User: I want to learn what makes a nanobody better against one particular target, an HTH lysR-type domain-containing protein from Bacteroidota. What are the two starting sequences?

Advisor: Both are numbered sequentially from the first residue shown, so the nanobody numbers don't follow an antibody scheme.

Target: MNYKIKSRIWIESENGVFLGEGRVRLLKAIADTGSLSKAASSLDMSYKKAWKLLDSINKTAKKPLVITSTGGKGGGGANLTSYGEKVIETFDTINQKCWEFLDNELKNISL
Starting nanobody: EVQLVESGGGVVQPGGSLRLSCVASRIVRRPRTMAWYRQTPGNQRDWLATIDLEDDTRYADSVKGRFTVSRDNAKNTVYLQMNSLRPEDTALYYCRDLWRDYWGQGTLVTVSS

Predicted starting complex, target first:
């Protein structure tokens, strides 16, 4: 019998949830597509929900993670700031360290 | 869809060296956190090394001082330099992209006389 320990983490501030798996997925999709609309679509998420999540992230952040442009009639775009990229990489690194710890603990227990 | 392709595995004597490569099958616009793992039959994949966005590296105790992870962003390639190889390093070696949580198919390293 082969087991795997699973985990989920999130980061909170005094102002609420800053980052979690879902929010990081949205930020990565923005980075990959350059568009909040396309990012939302790729995650099977409404534009309104994606916008509210992004707004919530920016309100709990020390600096903006995403820069948007409205582009007027031609539409807008969205890109991560350098701060946003660093924060995502930090979150991914913490996750990997958690996975490493849990995998090692699993080797030392009997189930 | 991005795929990772490992290469550089083979048969080597104890004390020998190999360099593994991991190439993304499509152009990656930005560096990503990448990791190397290995797997022996009947066991889970064990973490070996990580290189982050800023090229800072981390290593498992079992390989620290013997293995070095590095990156060539121009070639979209991550390397694992393995020195002072031992029979217990015999395994299937994988690279992993943490951004998309993708794995390569693996490259076999055999360390034997």
């Amino acid at each position: 019998m082969n087991y795997k320990i699973k985990s989920r983490i999130w980061i909170e501030s005094e102002n609420g949830v800053f980052l979690g798996e879902g929010r990081v997925r949205l930020l990565k999709a923005i980075a990959d597509t350059g568009s909040l609309s396309k990012a939302a679509s790729s995650l099977d998420m409404s534009y309104k929900k994606a916008w509210k999540l992004l707004d919530s992230i920016n309100k709990t952040a020390k600096k903006p993670l995403v820069i948007t442009s409205t582009g007027g009639k031609g539409g807008g775009g969205a890109n991560l700031t350098s701060y946003g990229e660093k924060v995502i990489e930090t979150f991914d690194t913490i996750n990997q360290k958690c996975w490493e710890f849990l995998d090692n603990e699993l080797k030392n227990i009997s189930l | 869809e991005v795929q990772l392709v490992e290469s550089g595995g083979g048969v080597v004597q104890p004390g020998g060296s190999l360099r593994l490569s991991c190439v993304a099958s499509r152009i990656v616009r930005r560096p990503r956190t990448m990791a190397w793992y290995r797997q022996t039959p009947g066991n889970q994949r064990d973490w070996l090394a990580t290189i982050d966005l800023e090229d800072d590296t981390r290593y498992a105790d079992s390989v620290k001082g013997r293995f070095t992870v590095s990156r060539d962003n121009a070639k979209n390639t991550v390397y694992l330099q393995m020195n002072s190889l031992r029979p217990e390093d015999t395994a299937l070696y994988y690279c992993r992209d943490l951004w998309r949580d993708y794995w390569g198919q693996g490259t076999l390293v055999t360390v034997s006389s």

User: Which part of the target matters here?

Advisor: A mostly helical surface. It includes K28, A31, D32 and T33, then E85, K86, I88, E89, D92, T93, Q96 and K97, and further along W99, E100, D103, L106 and K107. L80 sits in a strand and G34 in a loop. Acidic and basic side chains are mixed with a few greasy ones. The structures and the direction of every binding change are computer predictions, and no measurement has confirmed them. The starting nanobody has no reliably predicted position on the target, so its contacts can't be read yet.

User: Start with CDR2. Does R58→D strengthen how the binder holds onto the target?

Advisor: No, binding is predicted to get weaker, so the starting design remains the current lead. The mutation swaps a long, positive side chain for a short, negative one. Neither version has a dependable pose, so no contact explains the drop.

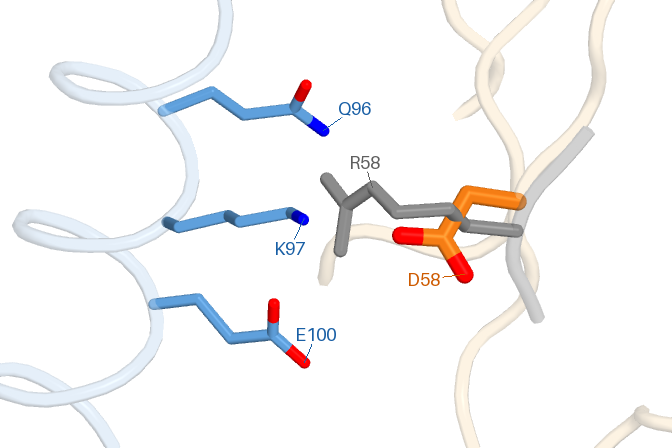
Close-up of R58→D, with the old side chain gray, the new one orange and target residues Q96, K97 and E100 blue. Only one of the repeated predictions is pictured each time, with dashes for its possible hydrogen bonds; some don't hold up in repeat predictions, and the text doesn't count them.

User: Next, a pair: R32→L in CDR1 with L98→I in CDR3. Is it a gain-of-affinity change?

Advisor: No, the pair is predicted to reduce affinity, and the lead stays. R32→L removes a positive charge, while L98→I only reshapes a greasy side chain. The contacts remain unresolved, and the result can't be divided between the two.

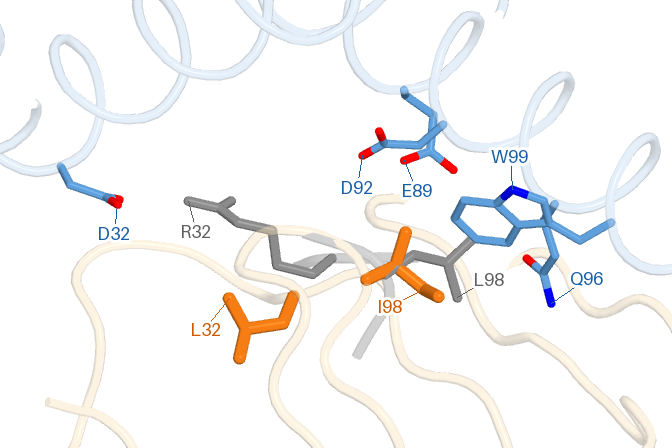
Close-up of R32→L and L98→I, with target residues D32, E89, D92, Q96 and W99.

User: The binder has its own W99, in CDR3. How does W99→Y change affinity for the target?

Advisor: It probably lowers it, according to the predictions, so W99 stays. Tyrosine is still aromatic, but it is smaller and carries a hydroxyl group. Without a trustworthy pose, I can't say which of those differences matters.

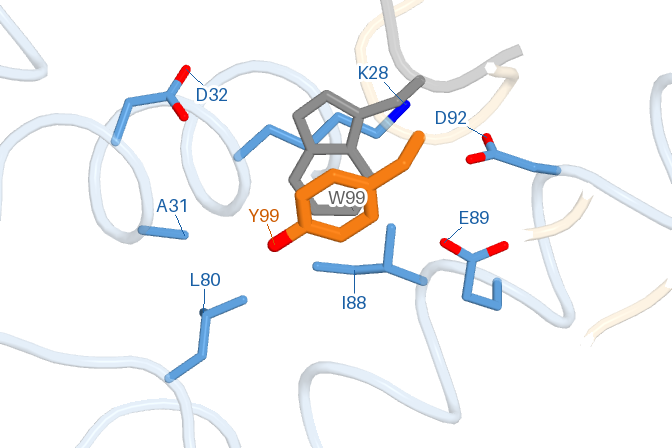
Close-up of W99→Y, with target residues K28, A31, D32, L80, I88, E89 and D92.

User: Is combining R96→E with L98→Y, both in CDR3, favourable or unfavourable for binding?

Advisor: Unfavourable, by prediction, and the lead is unchanged. One mutation reverses a charge and the other replaces a greasy chain with a larger aromatic one. They were only tried together here, and the uncertain poses don't show which does the harm.

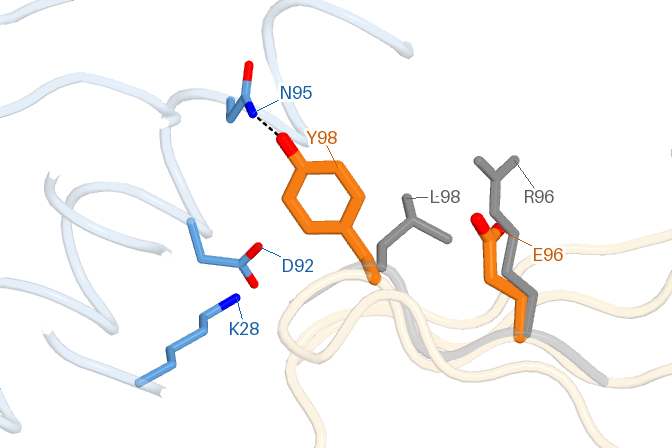
Close-up of R96→E and L98→Y, the old binder laid onto the new pose, with target residues K28, D92 and N95.

User: How's binding affected by two acids side by side, L98→D and W99→D?

Advisor: Negatively, the predictions say, so both original residues stay. The pair trades two greasy side chains for two negative charges. Losing greasy surface and adding charge could each hurt, but there are no readable contacts to decide between them.

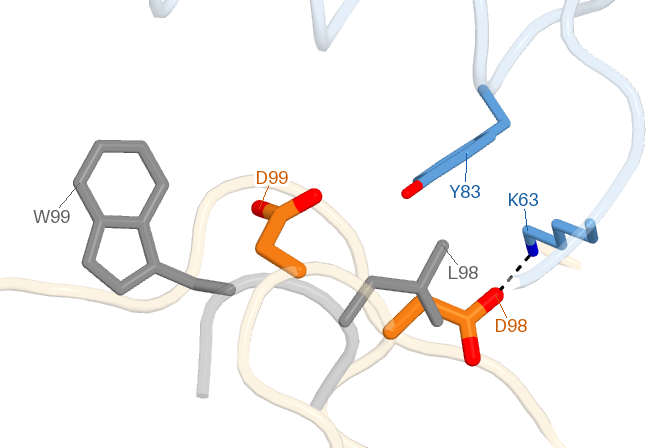
Close-up of L98→D and W99→D, the old binder laid onto the new pose, with target residues K63 and Y83.

User: What about a polar but uncharged residue there? Does W99→Q strengthen the hold?

Advisor: No, the hold is predicted to weaken, and W99 remains in the lead. Glutamine can hydrogen-bond but has no aromatic ring. Y99 also fared worse, so keeping a ring isn't enough by itself. The contacts are still unknown.

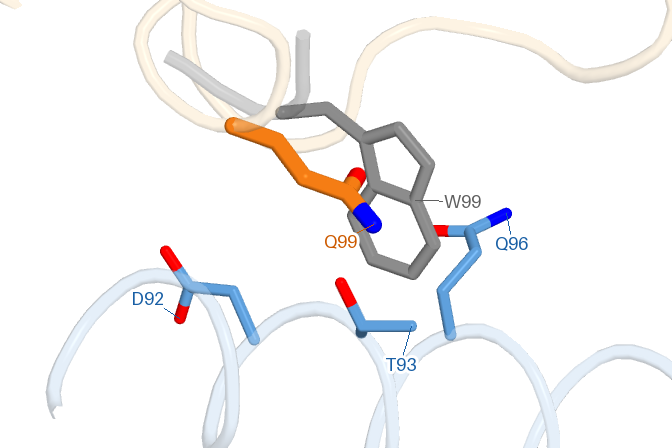
Close-up of W99→Q, the old binder laid onto the new pose, with target residues D92, T93 and Q96.

User: Back to CDR2. Is R58→L a gain-of-affinity mutation?

Advisor: No, affinity is predicted to fall, and R58 is kept. Leucine is greasy and uncharged. The negative D58 and the neutral L58 both rank below arginine, but the poses don't reveal what R58 contributes.

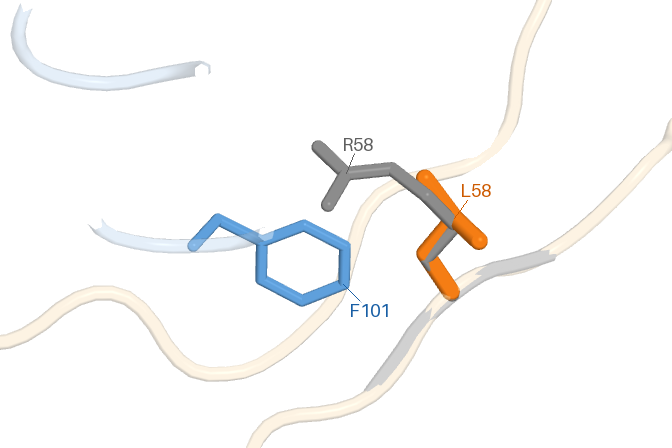
Close-up of R58→L, the old binder laid onto the new pose, with target residue F101.

User: How does changing CDR1 twice, R30→G plus A35→F, alter affinity?

Advisor: It probably lowers it, on the computed ranking, so the lead holds. R30→G deletes a charged side chain, and A35→F puts a bulky ring where a methyl group was. Either could be responsible, and no settled contact tells them apart.

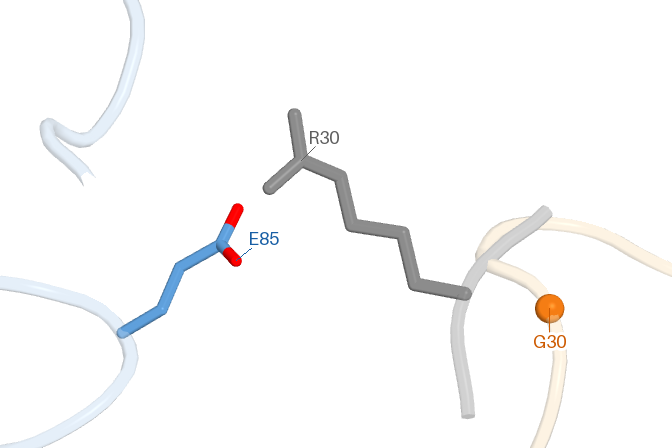
Close-up of R30→G, with target residue E85.

User: D52 is an acid in CDR2. Is D52→K favourable or unfavourable?

Advisor: Favourable: binding is predicted to improve, and K52 joins the current lead. The nanobody now also has a confident predicted pose, in which K52 lies against the target's E89 and T93. A likely reason is charge, since a lysine suits a spot beside E89 better than an aspartate would.

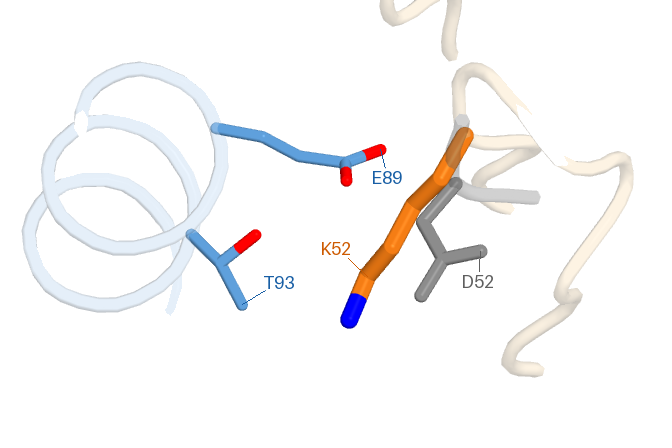
Close-up of D52→K, with target residues E89 and T93.

User: Now the contacts can be read. How's binding affected by P31→L in CDR1 together with W99→F in CDR3?

Advisor: Positively, by prediction, and both are carried forward. Position 31 has no steady target contact before or after. W99 hydrogen-bonds to D32 and packs against K28, A31 and I88. F99 gives up the bond to D32 and the A31 contact, but still packs on K28 and I88, and the backbone hydrogen bond to K28 survives. Nearby, L98 gains packing on D92 and loses its own backbone bond to K28. The gain belongs to the pair, and these contacts don't clearly account for it.

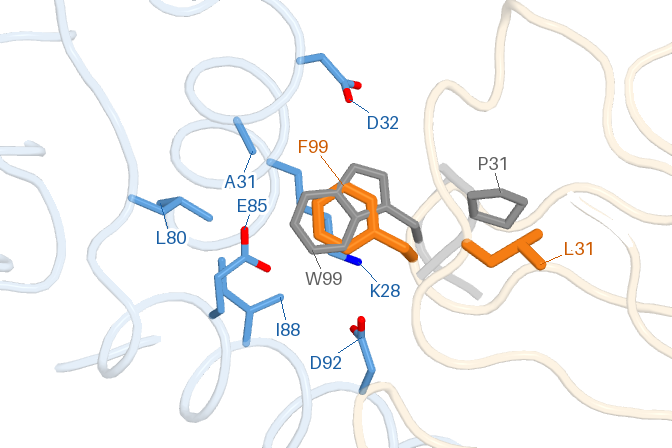
Close-up of P31→L and W99→F, with target residues K28, A31, D32, L80, E85, I88 and D92.

User: Does A35→L with R100→N, one in CDR1 and one in CDR3, strengthen the hold?

Advisor: No, binding is predicted to become far weaker, and the lead stays put. Before the change, A35 makes only a marginal contact with Q96, while R100 forms a salt bridge with D32. Afterwards the confident pose is gone. Asparagine has no charge to offer D32, which may contribute, but the bulkier L35 could also be at fault.

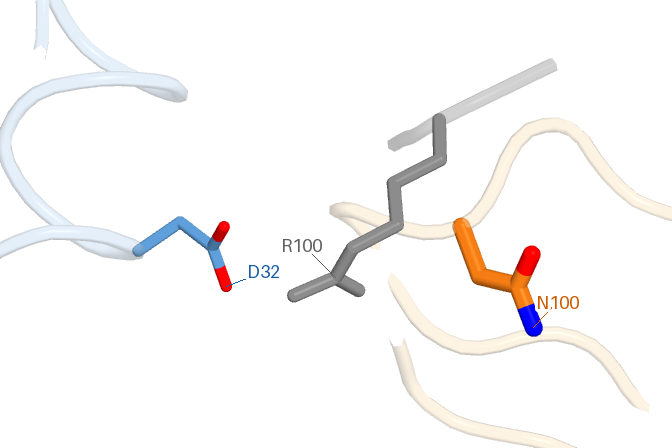
Close-up of R100→N, with target residue D32.

User: R32 was replaced by leucine earlier, as part of a pair. Is R32→Y a gain-of-affinity mutation?

Advisor: Yes, affinity is predicted to improve, and Y32 enters the lead. R32 makes a salt bridge with E85. Y32 replaces it with a hydrogen bond and packing on the same residue. Around it, R29 gains a hydrogen bond to the backbone of A31, and L53 now packs on E85 and E89. K52 loses its T93 contact and L98 its D92 contact. Tyrosine probably suits this spot because it offers both a polar group and a broad ring.

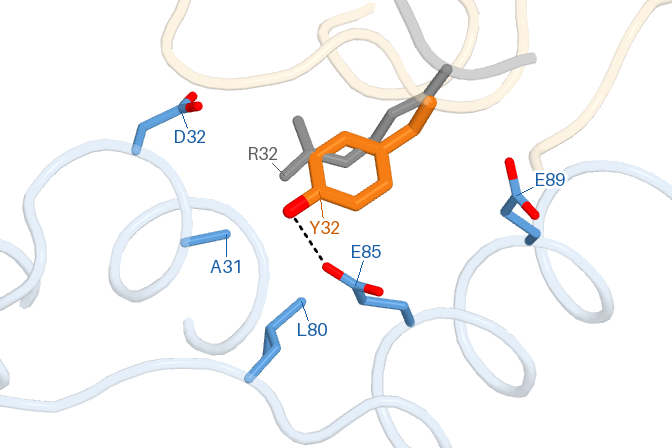
Close-up of R32→Y, with target residues A31, D32, L80, E85 and E89.

User: How does the conservative CDR1 pair V28→I and R30→K change affinity?

Advisor: It probably raises it, so both join the current lead. Residue 28 has no steady target contact either way, and K30 keeps the salt bridge that R30 makes with E85. The one other recorded change is a loss, L98's packing on the target's W99. The contacts therefore don't explain the predicted gain, and neither mutation can claim it alone.

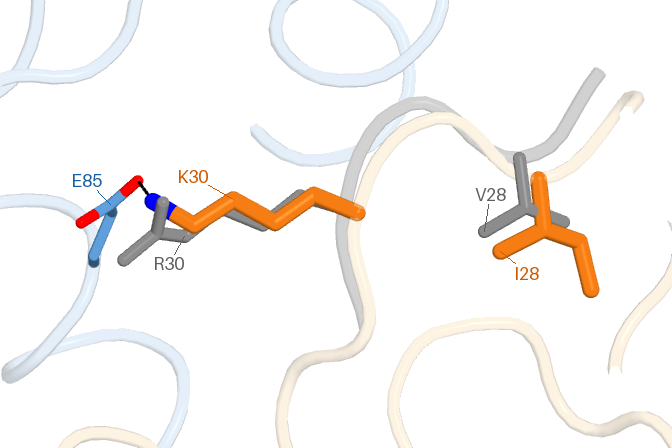
Close-up of V28→I and R30→K, with target residue E85.

User: Is R100→Q, this time on its own, favourable or unfavourable?

Advisor: Unfavourable, by prediction, so R100 stays. Q100 still reaches D32, but with a hydrogen bond in place of the salt bridge. L98 regains a backbone bond to K28, while T33 loses both its backbone and side-chain bonds to E89. The missing positive charge opposite D32 is a plausible cause.

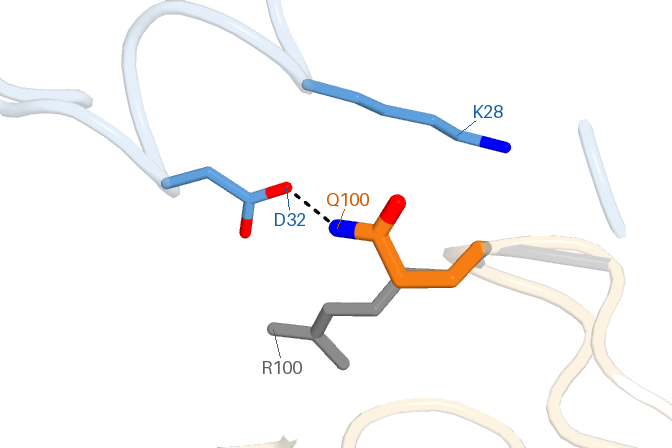
Close-up of R100→Q, with target residues K28 and D32.

User: How's binding affected by R29→L in CDR1?

Advisor: Negatively, and by a wide margin in the predictions, so the lead keeps R29. That arginine's side chain hydrogen-bonds to the backbone of A31 and D32 and packs on D32. With L29 there is no longer a confident pose. Leucine can't form those hydrogen bonds, which probably matters here.

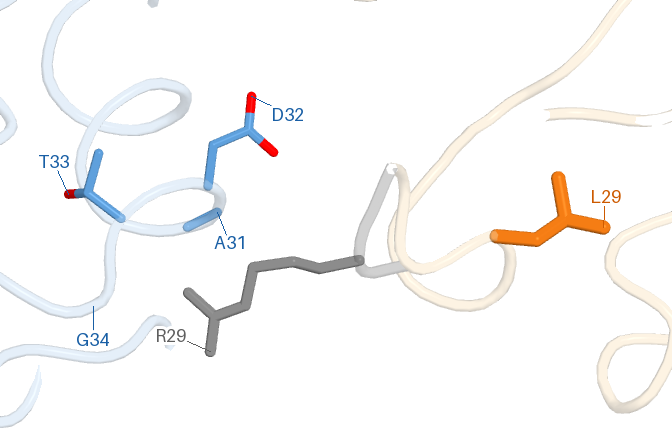
Close-up of R29→L, the variant laid onto the earlier design's pose, with target residues A31, D32, T33 and G34.

User: R58 is back, paired this time. Does A35→G with R58→H strengthen the hold?

Advisor: No, it is predicted to weaken, and the lead is unchanged. A35's slight contact with Q96 disappears. R58 sits near K97, a like charge, and H58 has no steady contact at all, so easing that clash brings no overall gain. Y32 picks up packing on A31, L53 packing on K86, and K52 a hydrogen bond to T93. Against that, R29 loses its bond to the D32 backbone and T33 both bonds to E89. Those losses may outweigh the gains, though the two mutations can't be separated.

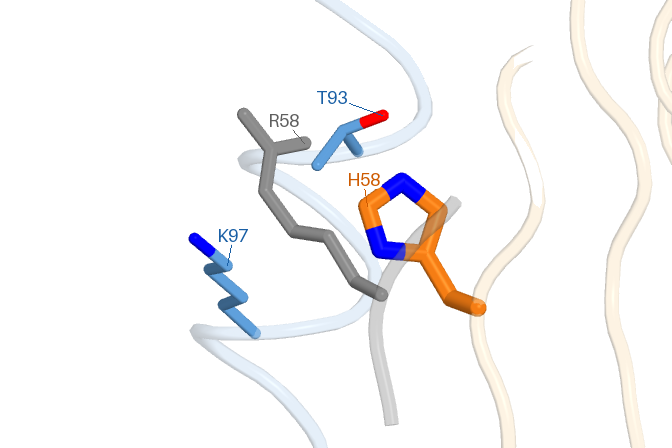
Close-up of R58→H, with target residues T93 and K97.

User: So which design ends up best?

Advisor: The lead from the V28→I and R30→K round. It carries those two plus P31→L, R32→Y, D52→K and W99→F, and it is predicted to bind far better than the start, with a confident interface.

Best nanobody: EVQLVESGGGVVQPGGSLRLSCVASRIIRKLYTMAWYRQTPGNQRDWLATIKLEDDTRYADSVKGRFTVSRDNAKNTVYLQMNSLRPEDTALYYCRDLFRDYWGQGTLVTVSS

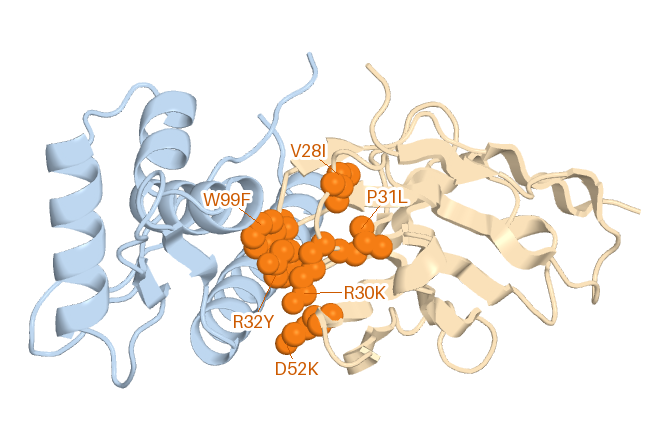
The whole final complex, target pale blue and binder pale orange, with the side chains that differ from the start as orange spheres.

User: What does this target want from a binder?

Advisor: The predictions favor matching its acidic residues first. Near D32, keep arginine at binder positions 29 and 100: R29→L and R100→Q each rank worse alone. Near E85, use a positive residue at 30 and tyrosine at 32. Near E89, prefer lysine to aspartate at 52, and keep T33, which hydrogen-bonds there, and L53, which packs there.

CDR3 also needs a greasy contact. F99 packs on K28, A31 and I88 in the final model. Tyrosine and glutamine at 99 rank worse in the starting design, while phenylalanine's gain came alongside P31→L. Leucine is the safest choice at 98, though its replacements were only tested in pairs. Framework and CDR2 residues Y37, Q44, W47 and T50 add contacts around Q96, E100 and D103, and were never varied.

Avoid giving up positive charge opposite D32, or placing an acid beside E89. Be wary of changing A35: larger residues and glycine all appear in losing pairs, so the blame is unproven. Leave R58 too, despite its closeness to K97, because aspartate and leucine rank worse alone and histidine does so in a pair.